# Recognition of a Ruminococcus GIY-YIG nuclease family protein by an antibody Fv

Target sequence: MAYYIYVLRCKGDTLYTGITPDLRRRMRQHCGQLAGGAKYTHSHKPEALLRVWETVDHTAAARFECAFKQLTRIQKEQLLQIPEQWDAFLSLDAEPAAYAPIETLPLADYLRKSTPKKSD

Starting Fv: VH: QVQLVESGGGVVQPGRSLRLSCAASGFTLSSHTMHWVRQTPDRGLEWVAIIISFLDSKFYADSVKGRFTISRDNYKNTLYLQMNSLRAEDTAVYFCARSDYKKGGILTIEYWGQGTLVTVSS VL: DIQMTQSPSTLSASVGDRVTITCRASQSVKNFLAWYQQKPGKAPKLLIYKASNLHTGVPSRFSGSGSGTEFTLTISGLQPDDFVTYYCLQLGDLATFGQGTKVEIK

Here is the predicted structure of the unmutated complex.
């Protein structure tokens, strides 16, 4: 139903941008807990989930992702600093409400926890 | 009110080092994107360095890359420019500056200090 | 590196004149362009941001236009205080100033 655009900080101080209908599954894929991760994040391990926007469907998410990837690193970081002002950076011909920043949990919160038994 | 006050300029020989300081007041420096910009009568304004607050990323003009380092001390609310291997062409007035964000706008350099003069001569 | 070519270097005009100053970028900077005014011995002051937006407190005789690689600053009805230097600044990739335009009284 909803679709998400997300930005990861990866090993080597790099940024990865993607889209998904399921953030939890996608983060697990990128971090190697599920099959289907991206080639880039295999060699550049994710370190943090930086920002997430919610939109209505895959088409809207793909437009945002494409436009975001065309920004320079400096522009990406400025947009990440003020995510609600995405329309200042991206020309998507859409109302500001079309892409809403959502609370970004720590990356570890999306992963399966390998909690040892309390006998350690 | 926002204020930026540069210091540490002076006369220095080529090949030497100098550190500029920029004391910020009226805002928390670590929450904002900051710049160094320099100026000469002959070449006008030249952007030198930026530190972007979200990831603390630092970027430099090609003319100073590898020689200059931008940094900040959050406790002192102070921005620095470490200038190593100084050359005659680095002679300039150096400004500390802050970006601001406006609705529908992008990064702008809105707040400027008074500048501090660096002279590199033998 | 994005190069900014600002023209003219010097512009002679009279009070009341309409003048234009042009900046050309070596590659697209979209609308990430600002214009600054600088009086001698002072720090630059922001006039226009995002190519065409008037900064708070700037007189309406100043206007900006353009996108991509070609940008203009127009001053309609020059006043005595306008005979100073102007710079464009691109912020599309890193930051680069134009060479400046000194507006002089004829």
């Amino acid at each position: 139903m909803a679709y998400y655009i997300y930005v990861l900080r990866c090993k080597g101080d790099t940024l990865y941008t993607g889209i998904t209908p399921d953030l939890r599954r996608r983060m697990r894929q990128h971090c190697g807990q599920l099959a289907g991760g991206a080639k880039y994040t295999h060699s550049h391990k994710p370190e943090a989930l930086l920002r997430v926007w919610e939109t209505v469907d895959h088409t809207a998410a793909a437009r945002f992702e494409c436009a975001f990837k065309q920004l320079t690193r400096i522009q990406k970081e400025q947009l990440l600093q003020i995510p609600e002002q995405w329309d200042a950076f991206l020309s998507l011909d859409a109302e500001p409400a079309a892409y809403a920043p959502i609370e970004t949990l720590p990356l570890a919160d999306y992963l399966r926890k390998s909690t040892p038994k309390k006998s350690d | 009110q926002v204020q930026l006050v540069e210091s540490g300029g002076g006369v220095v020989q080529p090949g030497r080092s100098l550190r500029l300081s920029c004391a910020a007041s009226g805002f928390t420096l670590s929450s904002h994107t900051m710049h160094w910009v320099r100026q000469t009568p002959d070449r006008g304004l030249e952007w030198v360095a930026i530190i972007i607050s979200f990831l603390d990323s630092k970027f430099y003009a090609d003319s100073v890359k590898g020689r200059f380092t931008i940094s900040r001390d959050n406790y002192k609310n102070t921005l620095y420019l470490q200038m190593n291997s100084l050359r005659a062409e680095d002679t300039a007035v150096y400004f500390c500056a802050r970006s601001d964000y406006k609705k529908g706008g992008i990064l702008t350099i809105e707040y400027w200090g008074q500048g501090t003069l660096v002279t590199v001569s033998s | 590196d994005i190069q900014m070519t600002q023209s003219p270097s010097t512009l002679s005009a009279s009070v009341g004149d309409r003048v234009t100053i042009t900046c050309r970028a070596s590659q697209s900077v979209k609308n990430f362009l600002a214009w600054y005014q600088q009086k001698p011995g002072k720090a630059p002051k922001l006039l226009i941001y995002k190519a065409s937006n008037l900064h708070t407190g700037v007189p309406s005789r100043f206007s900006g236009s353009g996108s991509g690689t070609e940008f203009t600053l127009t001053i309609s009805g020059l006043q005595p205080d306008d005979f100073v230097t102007y710079y464009c600044l691109q912020l599309g990739d890193l930051a680069t100033f134009g060479q400046g335009t000194k507006v002089e009284i004829k």

The site on this Ruminococcus GIY-YIG nuclease family protein centered on a helical stretch from Arg73 to Gln81, flanked by loop residue Thr72, strand residues Arg9 and Leu50, and helical Phe89. All structures and binding effects described here were predicted by computation, and none was measured.

Numbering is sequential along each chain. Binder residues are marked VH or VL, and unmarked residues belong to the target. Each design was made from, and compared with, the best one so far, called the template.

Design 1. VH Thr33Asp replaced a CDR-H1 threonine that grazed Gln78 and Gln81. Following this edit, predicted binding was enhanced, and the design became the template. The aspartate hydrogen-bonded to Gln81, probably because a carboxylate is a good acceptor for a glutamine amide. Hydrogen bonds also appeared from VL Lys30 to the Phe89 backbone and from VL Asp93 to Thr72.

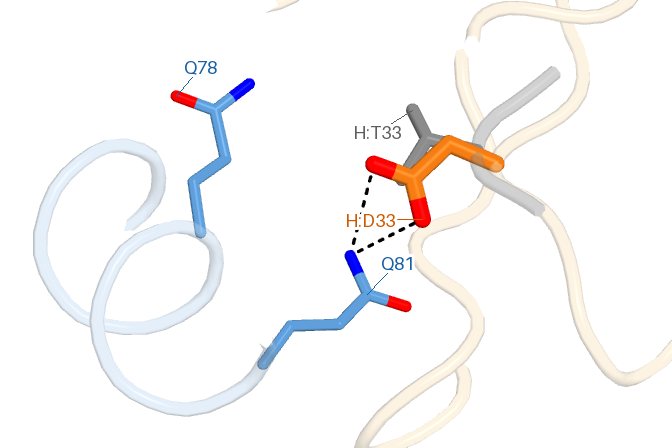
VH Thr33Asp with Gln78 and Gln81, showing the old side chain in gray, the new in orange and target residues in blue. The close-ups each come from a single predicted structure, whose polar contacts are dashed; the text follows the consensus of the predictions, so the two can differ.

Design 2. VL Asp93Glu lengthened a CDR-L3 side chain that packed against and hydrogen-bonded to Thr72. With glutamate installed, the Fv was predicted to be an inferior binder. Packing persisted without the hydrogen bond, suggesting that the extra methylene misplaced the carboxylate. VH Ile50 also lost Ile74, and VL Lys30 its bond to Phe89.

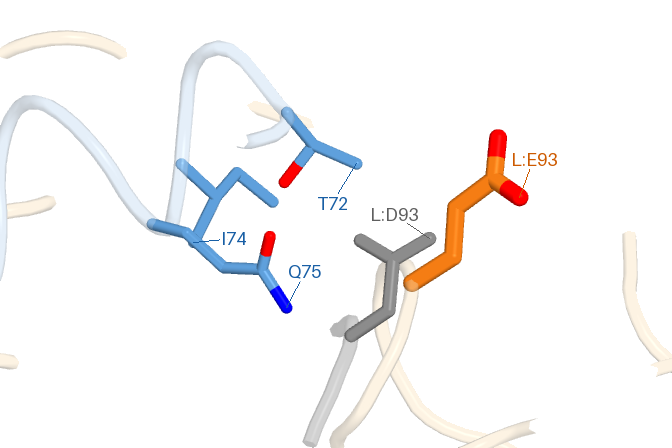
VL Asp93Glu with Thr72, Ile74 and Gln75.

Design 3. VH Leu55Val/Leu107Asn altered two leucines: the first, in CDR-H2, lay against Leu50 and Glu77, while the second, in CDR-H3, brushed Gln78. The computed consequence was greatly weakened binding. The asparagine remained marginal, the valine kept only Glu77, and VH Phe54 also lost Leu50. Reduced hydrophobic cover of Leu50 was a plausible cause, but the edits' effects could not be separated.

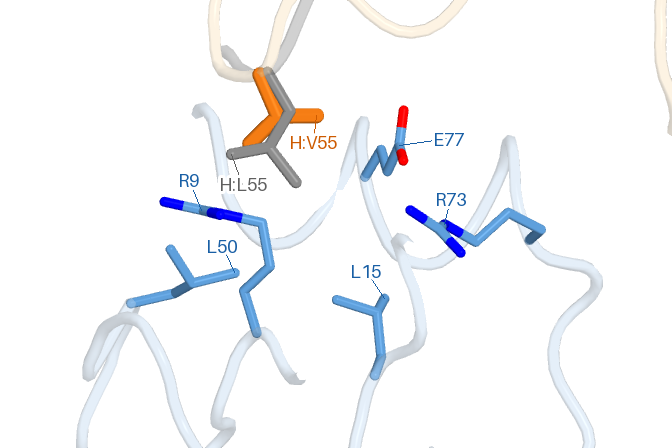
VH Leu55Val with Arg9, Leu15, Leu50, Arg73 and Glu77.

Design 4. VH Leu107Ile alone exchanged the leucine that brushed Gln78 for its isomer. Computationally, this Fv bound more favorably than the template and replaced it. The isoleucine packed against Gln78 and Phe89, so branching nearer the backbone apparently fitted this surface better.

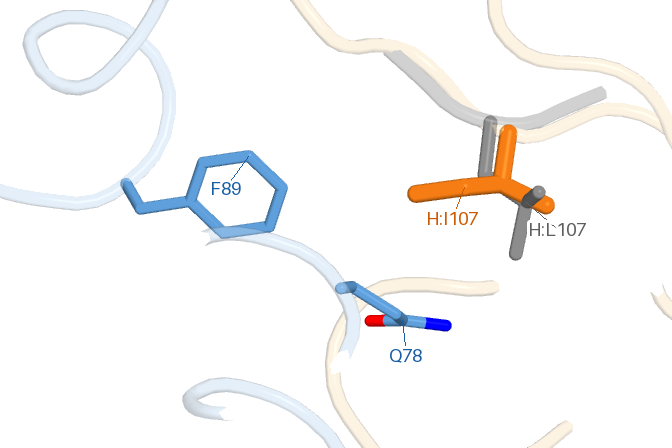
VH Leu107Ile with Gln78 and Phe89.

Design 5. VH Phe59Val removed a CDR-H2 ring that rested on Arg73 and Ile74. Following the edit, predicted binding was sharply reduced. Valine reached only Ile74, and VL Asp93 lost its bond to Thr72. New hydrogen bonds from VH Ser57 to Arg73 and from the VH Leu55 backbone to Glu77 did not compensate. The broad aromatic face was probably needed to cover the arginine.

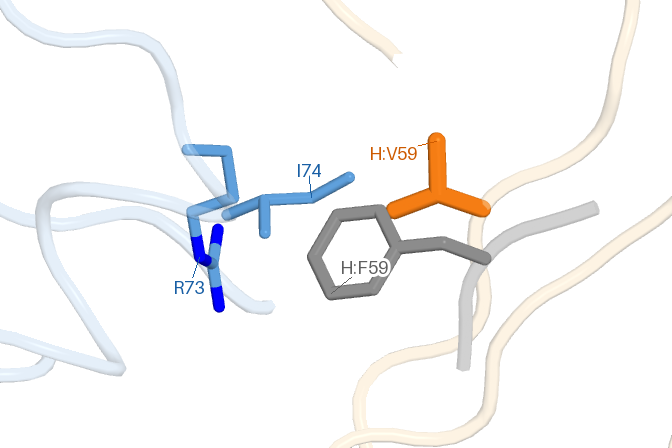
VH Phe59Val with Arg73 and Ile74.

Design 6. VH Leu55Tyr put an aromatic ring in place of the leucine lying against Leu50 and Glu77. With tyrosine installed, the model indicated a far inferior binder. The ring contacted Arg9 and Leu50 but left Glu77, perhaps being too bulky to sit as leucine had.

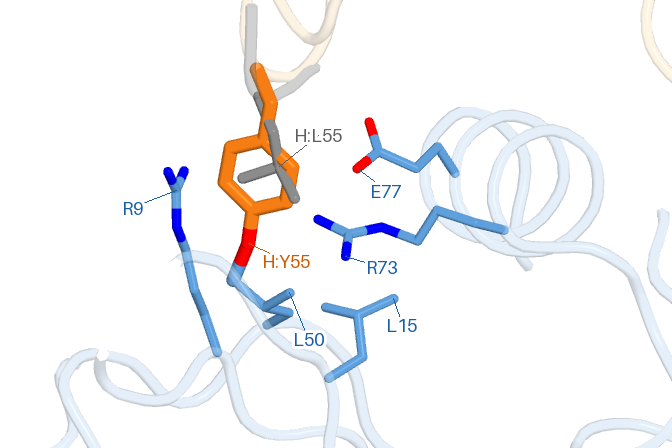
VH Leu55Tyr with Arg9, Leu15, Leu50, Arg73 and Glu77.

Design 7. VH Ser31Thr added a methyl group to a CDR-H1 residue with no stable target contact. The predicted consequence was essentially preserved binding, and the template was kept. Threonine only skimmed Gln81, consistent with a peripheral position.

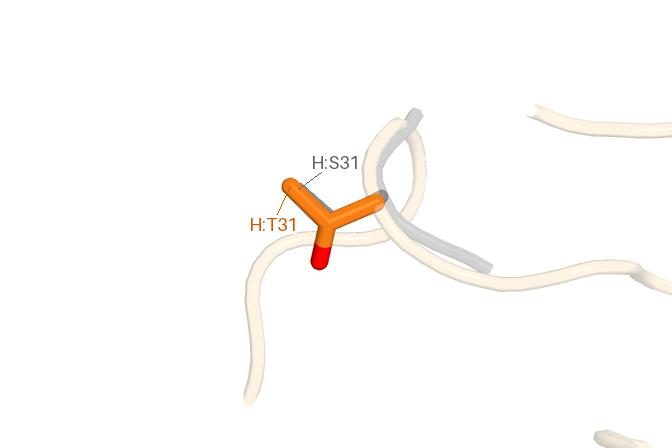
VH Ser31Thr, with no target residue close enough to be drawn.

Design 8. VH Ser57His enlarged a CDR-H2 serine that hydrogen-bonded to Glu77. Computationally, this Fv bound far less favorably than the template. Histidine bonded to both Asp13 and Glu77 and packed against the latter, but VH Tyr101 lost its packing with Gln78 and VL Asp93 its bond to Thr72. Accommodating the ring may have shifted the wider interface.

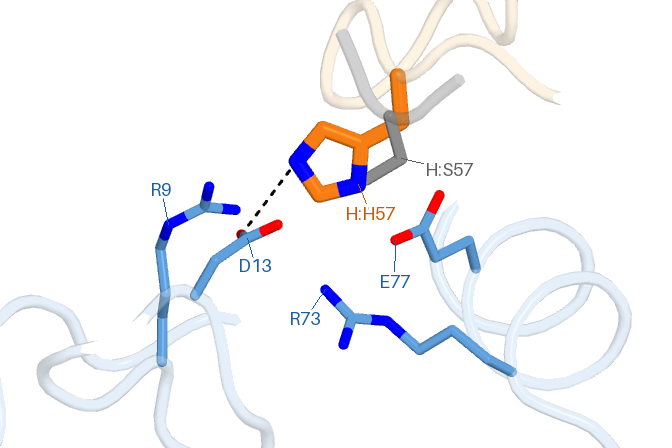
VH Ser57His with Arg9, Asp13, Arg73 and Glu77.

Design 9. VH Leu55Asp introduced a charge where leucine met Leu50 and Glu77. Following this edit, modelled binding was reduced. Aspartate formed a salt bridge with Arg9, but gave up the leucine's packing and sat near the like-charged Glu77. Those costs probably outweighed the ion pair.

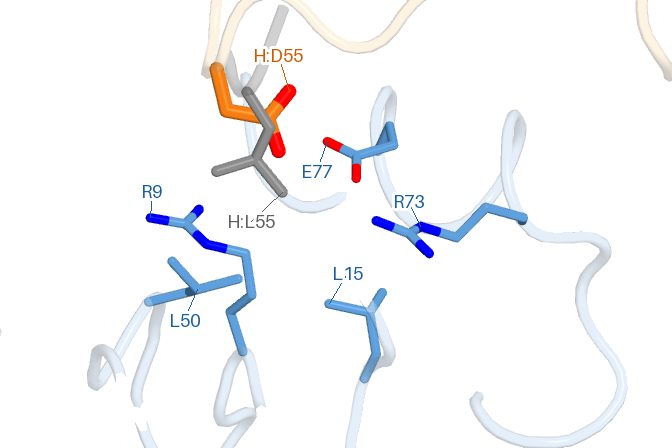
VH Leu55Asp with Arg9, Leu15, Leu50, Arg73 and Glu77.

Design 10. VH Phe54Trp/Phe59Ala changed two CDR-H2 rings, the first contacting Leu50, Arg51, Leu80 and Gln81, the second Arg73 and Ile74. With both edits installed, the Fv was predicted to be a much poorer binder. Tryptophan kept the same partners, whereas alanine kept only Ile74. VH Leu55, VL Asp93 and VL Leu94 also lost contacts. Uncovering Arg73 echoed design 5, although the tryptophan may have contributed.

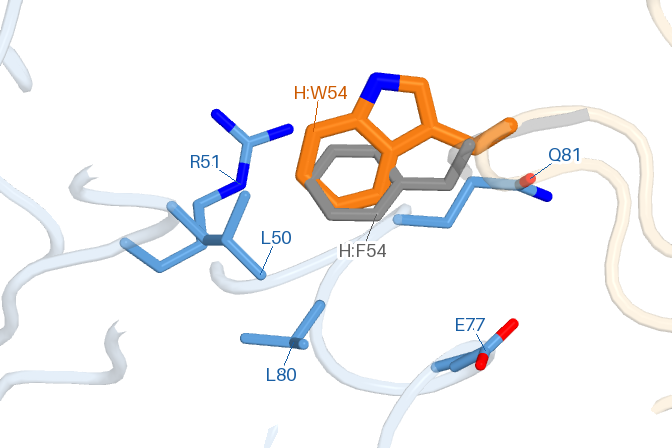
VH Phe54Trp with Leu50, Arg51, Glu77, Leu80 and Gln81.

Design 11. VL Asp93Glu again replaced the aspartate bonded to Thr72, now in the template carrying VH Ile107. The computed consequence was weakened binding. Glutamate once more packed without hydrogen-bonding, this time with no losses elsewhere, which strengthened the inference that side-chain length mattered.

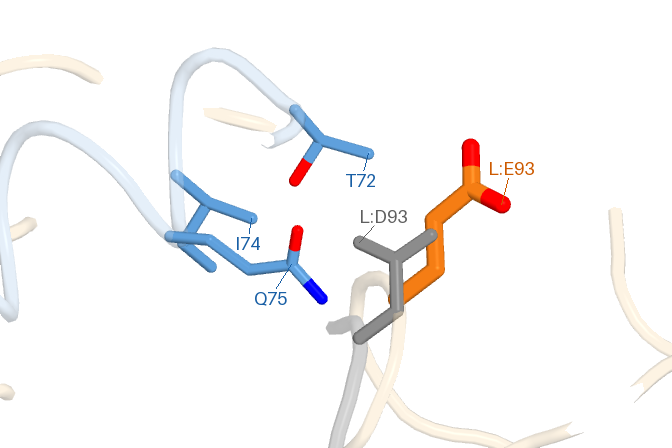
VL Asp93Glu with Thr72, Ile74 and Gln75.

Design 12. VH Ser53Ala/Phe54Leu replaced a CDR-H2 serine hydrogen-bonded to Gln81 and the adjacent ring contacting Leu50, Arg51, Leu80 and Gln81. Computationally, this Fv bound more favorably than the template and succeeded it. Alanine only grazed Gln81, leucine kept just Leu80 and Gln81, and VH Ile107 lost Phe89. The contacts did not explain the gain, and neither edit could be credited alone.

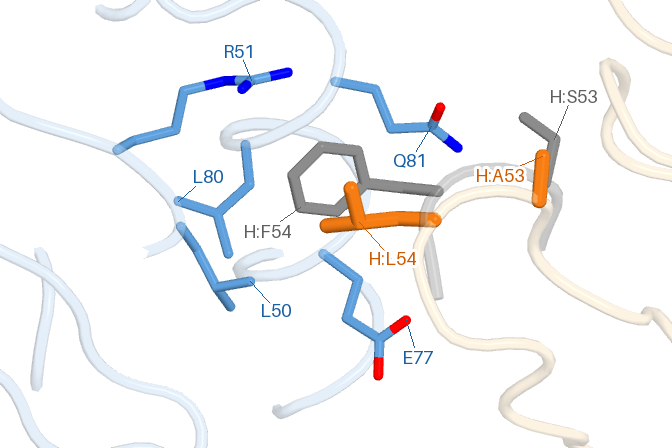
VH Ser53Ala/Phe54Leu with Leu50, Arg51, Glu77, Leu80 and Gln81.

Design 13. VH Tyr101Asp replaced a CDR-H3 tyrosine that packed against Gln78, Gln81 and Ile82 and hydrogen-bonded to Gln81. Following the edit, predicted binding was reduced. Aspartate made no lasting contact, presumably lacking the ring's reach and surface. Renewed packing of VH Ile107 on Phe89 and a VH Leu54 backbone bond to Gln81 did not offset this.

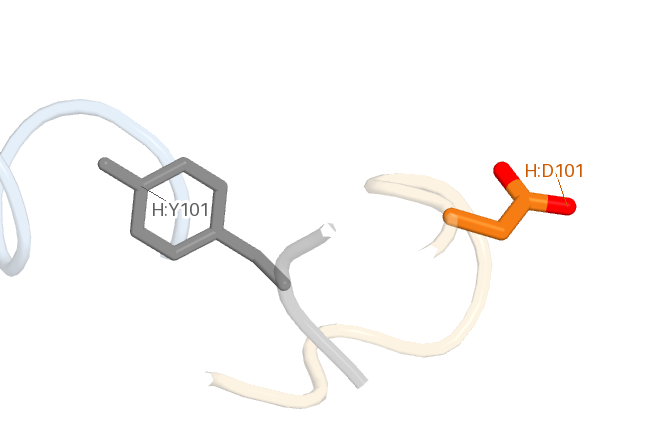
VH Tyr101Asp, with the old binder laid onto the new pose and no target residue close enough to be drawn.

Design 14. VL Lys30Tyr exchanged a CDR-L1 lysine that hydrogen-bonded to Ser91 and the Phe89 backbone. With tyrosine installed, the model gave an inferior binder. Both bonds disappeared, leaving a glancing contact with Ser91. A flexible chain ending in an amine probably reached these acceptors more easily than a rigid phenol.

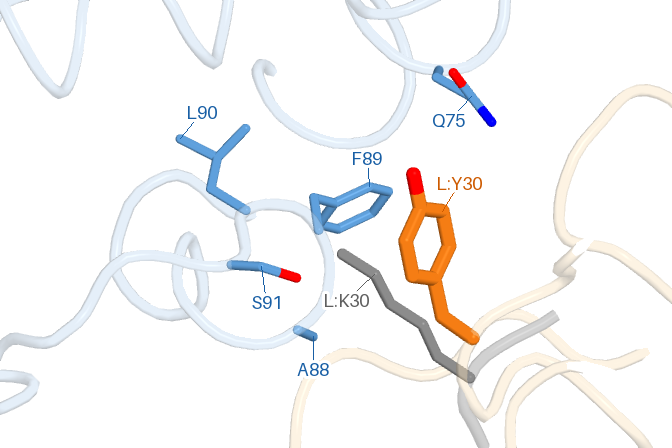
VL Lys30Tyr with Gln75, Ala88, Phe89, Leu90 and Ser91.

Design 15. VL Leu91Arg changed a CDR-L3 leucine at the fringe of Gln78. The predicted consequence was greatly weakened binding. Arginine was equally marginal, and VH Leu54 even gained a backbone bond to Gln81, so target contacts offered no explanation. A long, charged side chain may have disturbed packing within the Fv.

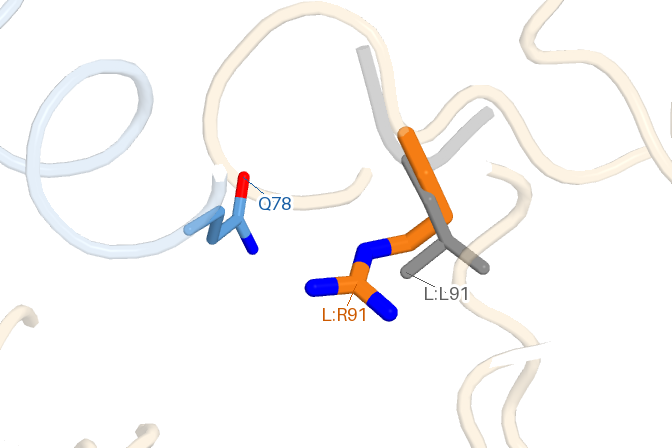
VL Leu91Arg with Gln78.

Design 16. VH Leu54Gln substituted a polar side chain for the leucine against Leu80 and Gln81. Computationally, this Fv bound less favorably than the template. Glutamine lost Leu80 and scarcely met Gln81. Although the VH Ala53 backbone gained a hydrogen bond to Gln81, VH Asp33 and VH Tyr101 lost theirs. Nonpolar packing here may have steadied that network.

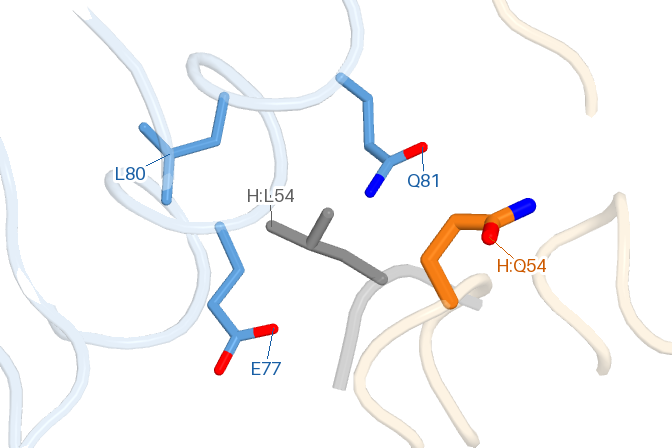
VH Leu54Gln with Glu77, Leu80 and Gln81.

Design 17. VH Gly104Tyr/VL Gly92His enlarged a CDR-H3 glycine that skimmed Gln85 and a CDR-L3 glycine whose backbone bonded to Gln75. Following these edits, predicted binding was essentially unaltered, and the template stayed. Tyrosine found no stable partner, while histidine retained the backbone bond, which needs no particular side chain.

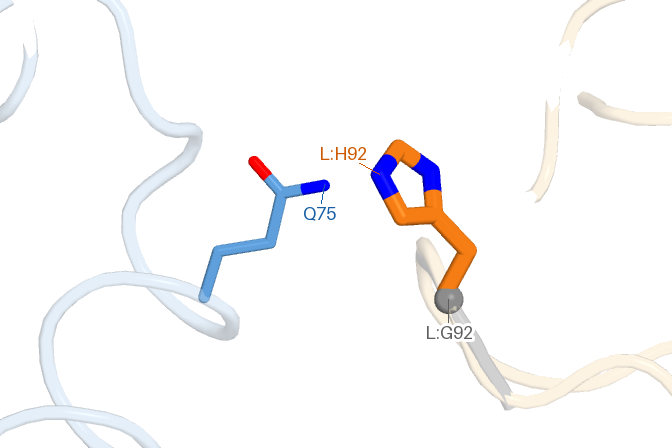
VL Gly92His with Gln75.

The best overall was design 12, carrying VH Thr33Asp/Ser53Ala/Phe54Leu/Leu107Ile. It had a confidently modelled interface and was predicted to bind far better than the starting Fv.

Final Fv: VH: QVQLVESGGGVVQPGRSLRLSCAASGFTLSSHDMHWVRQTPDRGLEWVAIIIALLDSKFYADSVKGRFTISRDNYKNTLYLQMNSLRAEDTAVYFCARSDYKKGGIITIEYWGQGTLVTVSS VL: DIQMTQSPSTLSASVGDRVTITCRASQSVKNFLAWYQQKPGKAPKLLIYKASNLHTGVPSRFSGSGSGTEFTLTISGLQPDDFVTYYCLQLGDLATFGQGTKVEIK

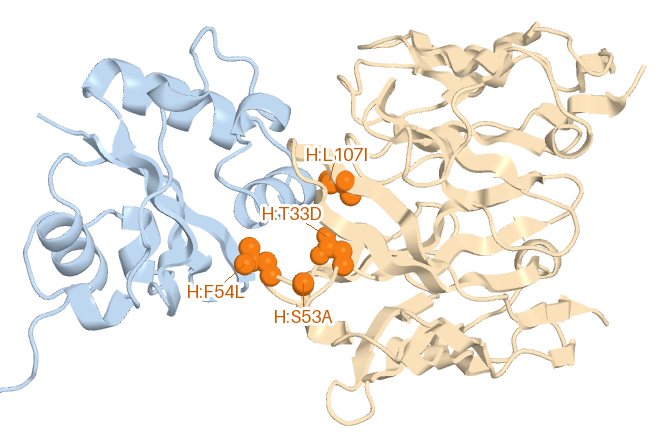
The final complex, with the target in pale blue, the binder in pale orange and side chains that differ from the start as orange spheres.

Against this target, the predictions favored nonpolar side chains of well-matched shape along the helix: an aromatic ring at VH 59 over Arg73 and Ile74, leucine at VH 55 against Leu50 and Glu77, and isoleucine at VH 107 against Gln78. Leucine at VH 54, paired with alanine at VH 53, suited Leu80. VH Ile50, VH Ile52 and VL Leu94 around Ile74, and VL Phe32 on Phe89, also supplied packing but were never varied.

The favored polar partners were VH Asp33 and VH Tyr101 for Gln81, the small VH Ser57 for Glu77, the short VL Asp93 for Thr72, and VL Lys30 for Ser91 and the Phe89 backbone. The predictions argued against shrinking VH 59 or VH 101, bulk at VH 55 or VH 57, glutamine at VH 54 and arginine at VL 91. They also disfavored an acid at VH 55 beside Glu77, even when it gained a salt bridge.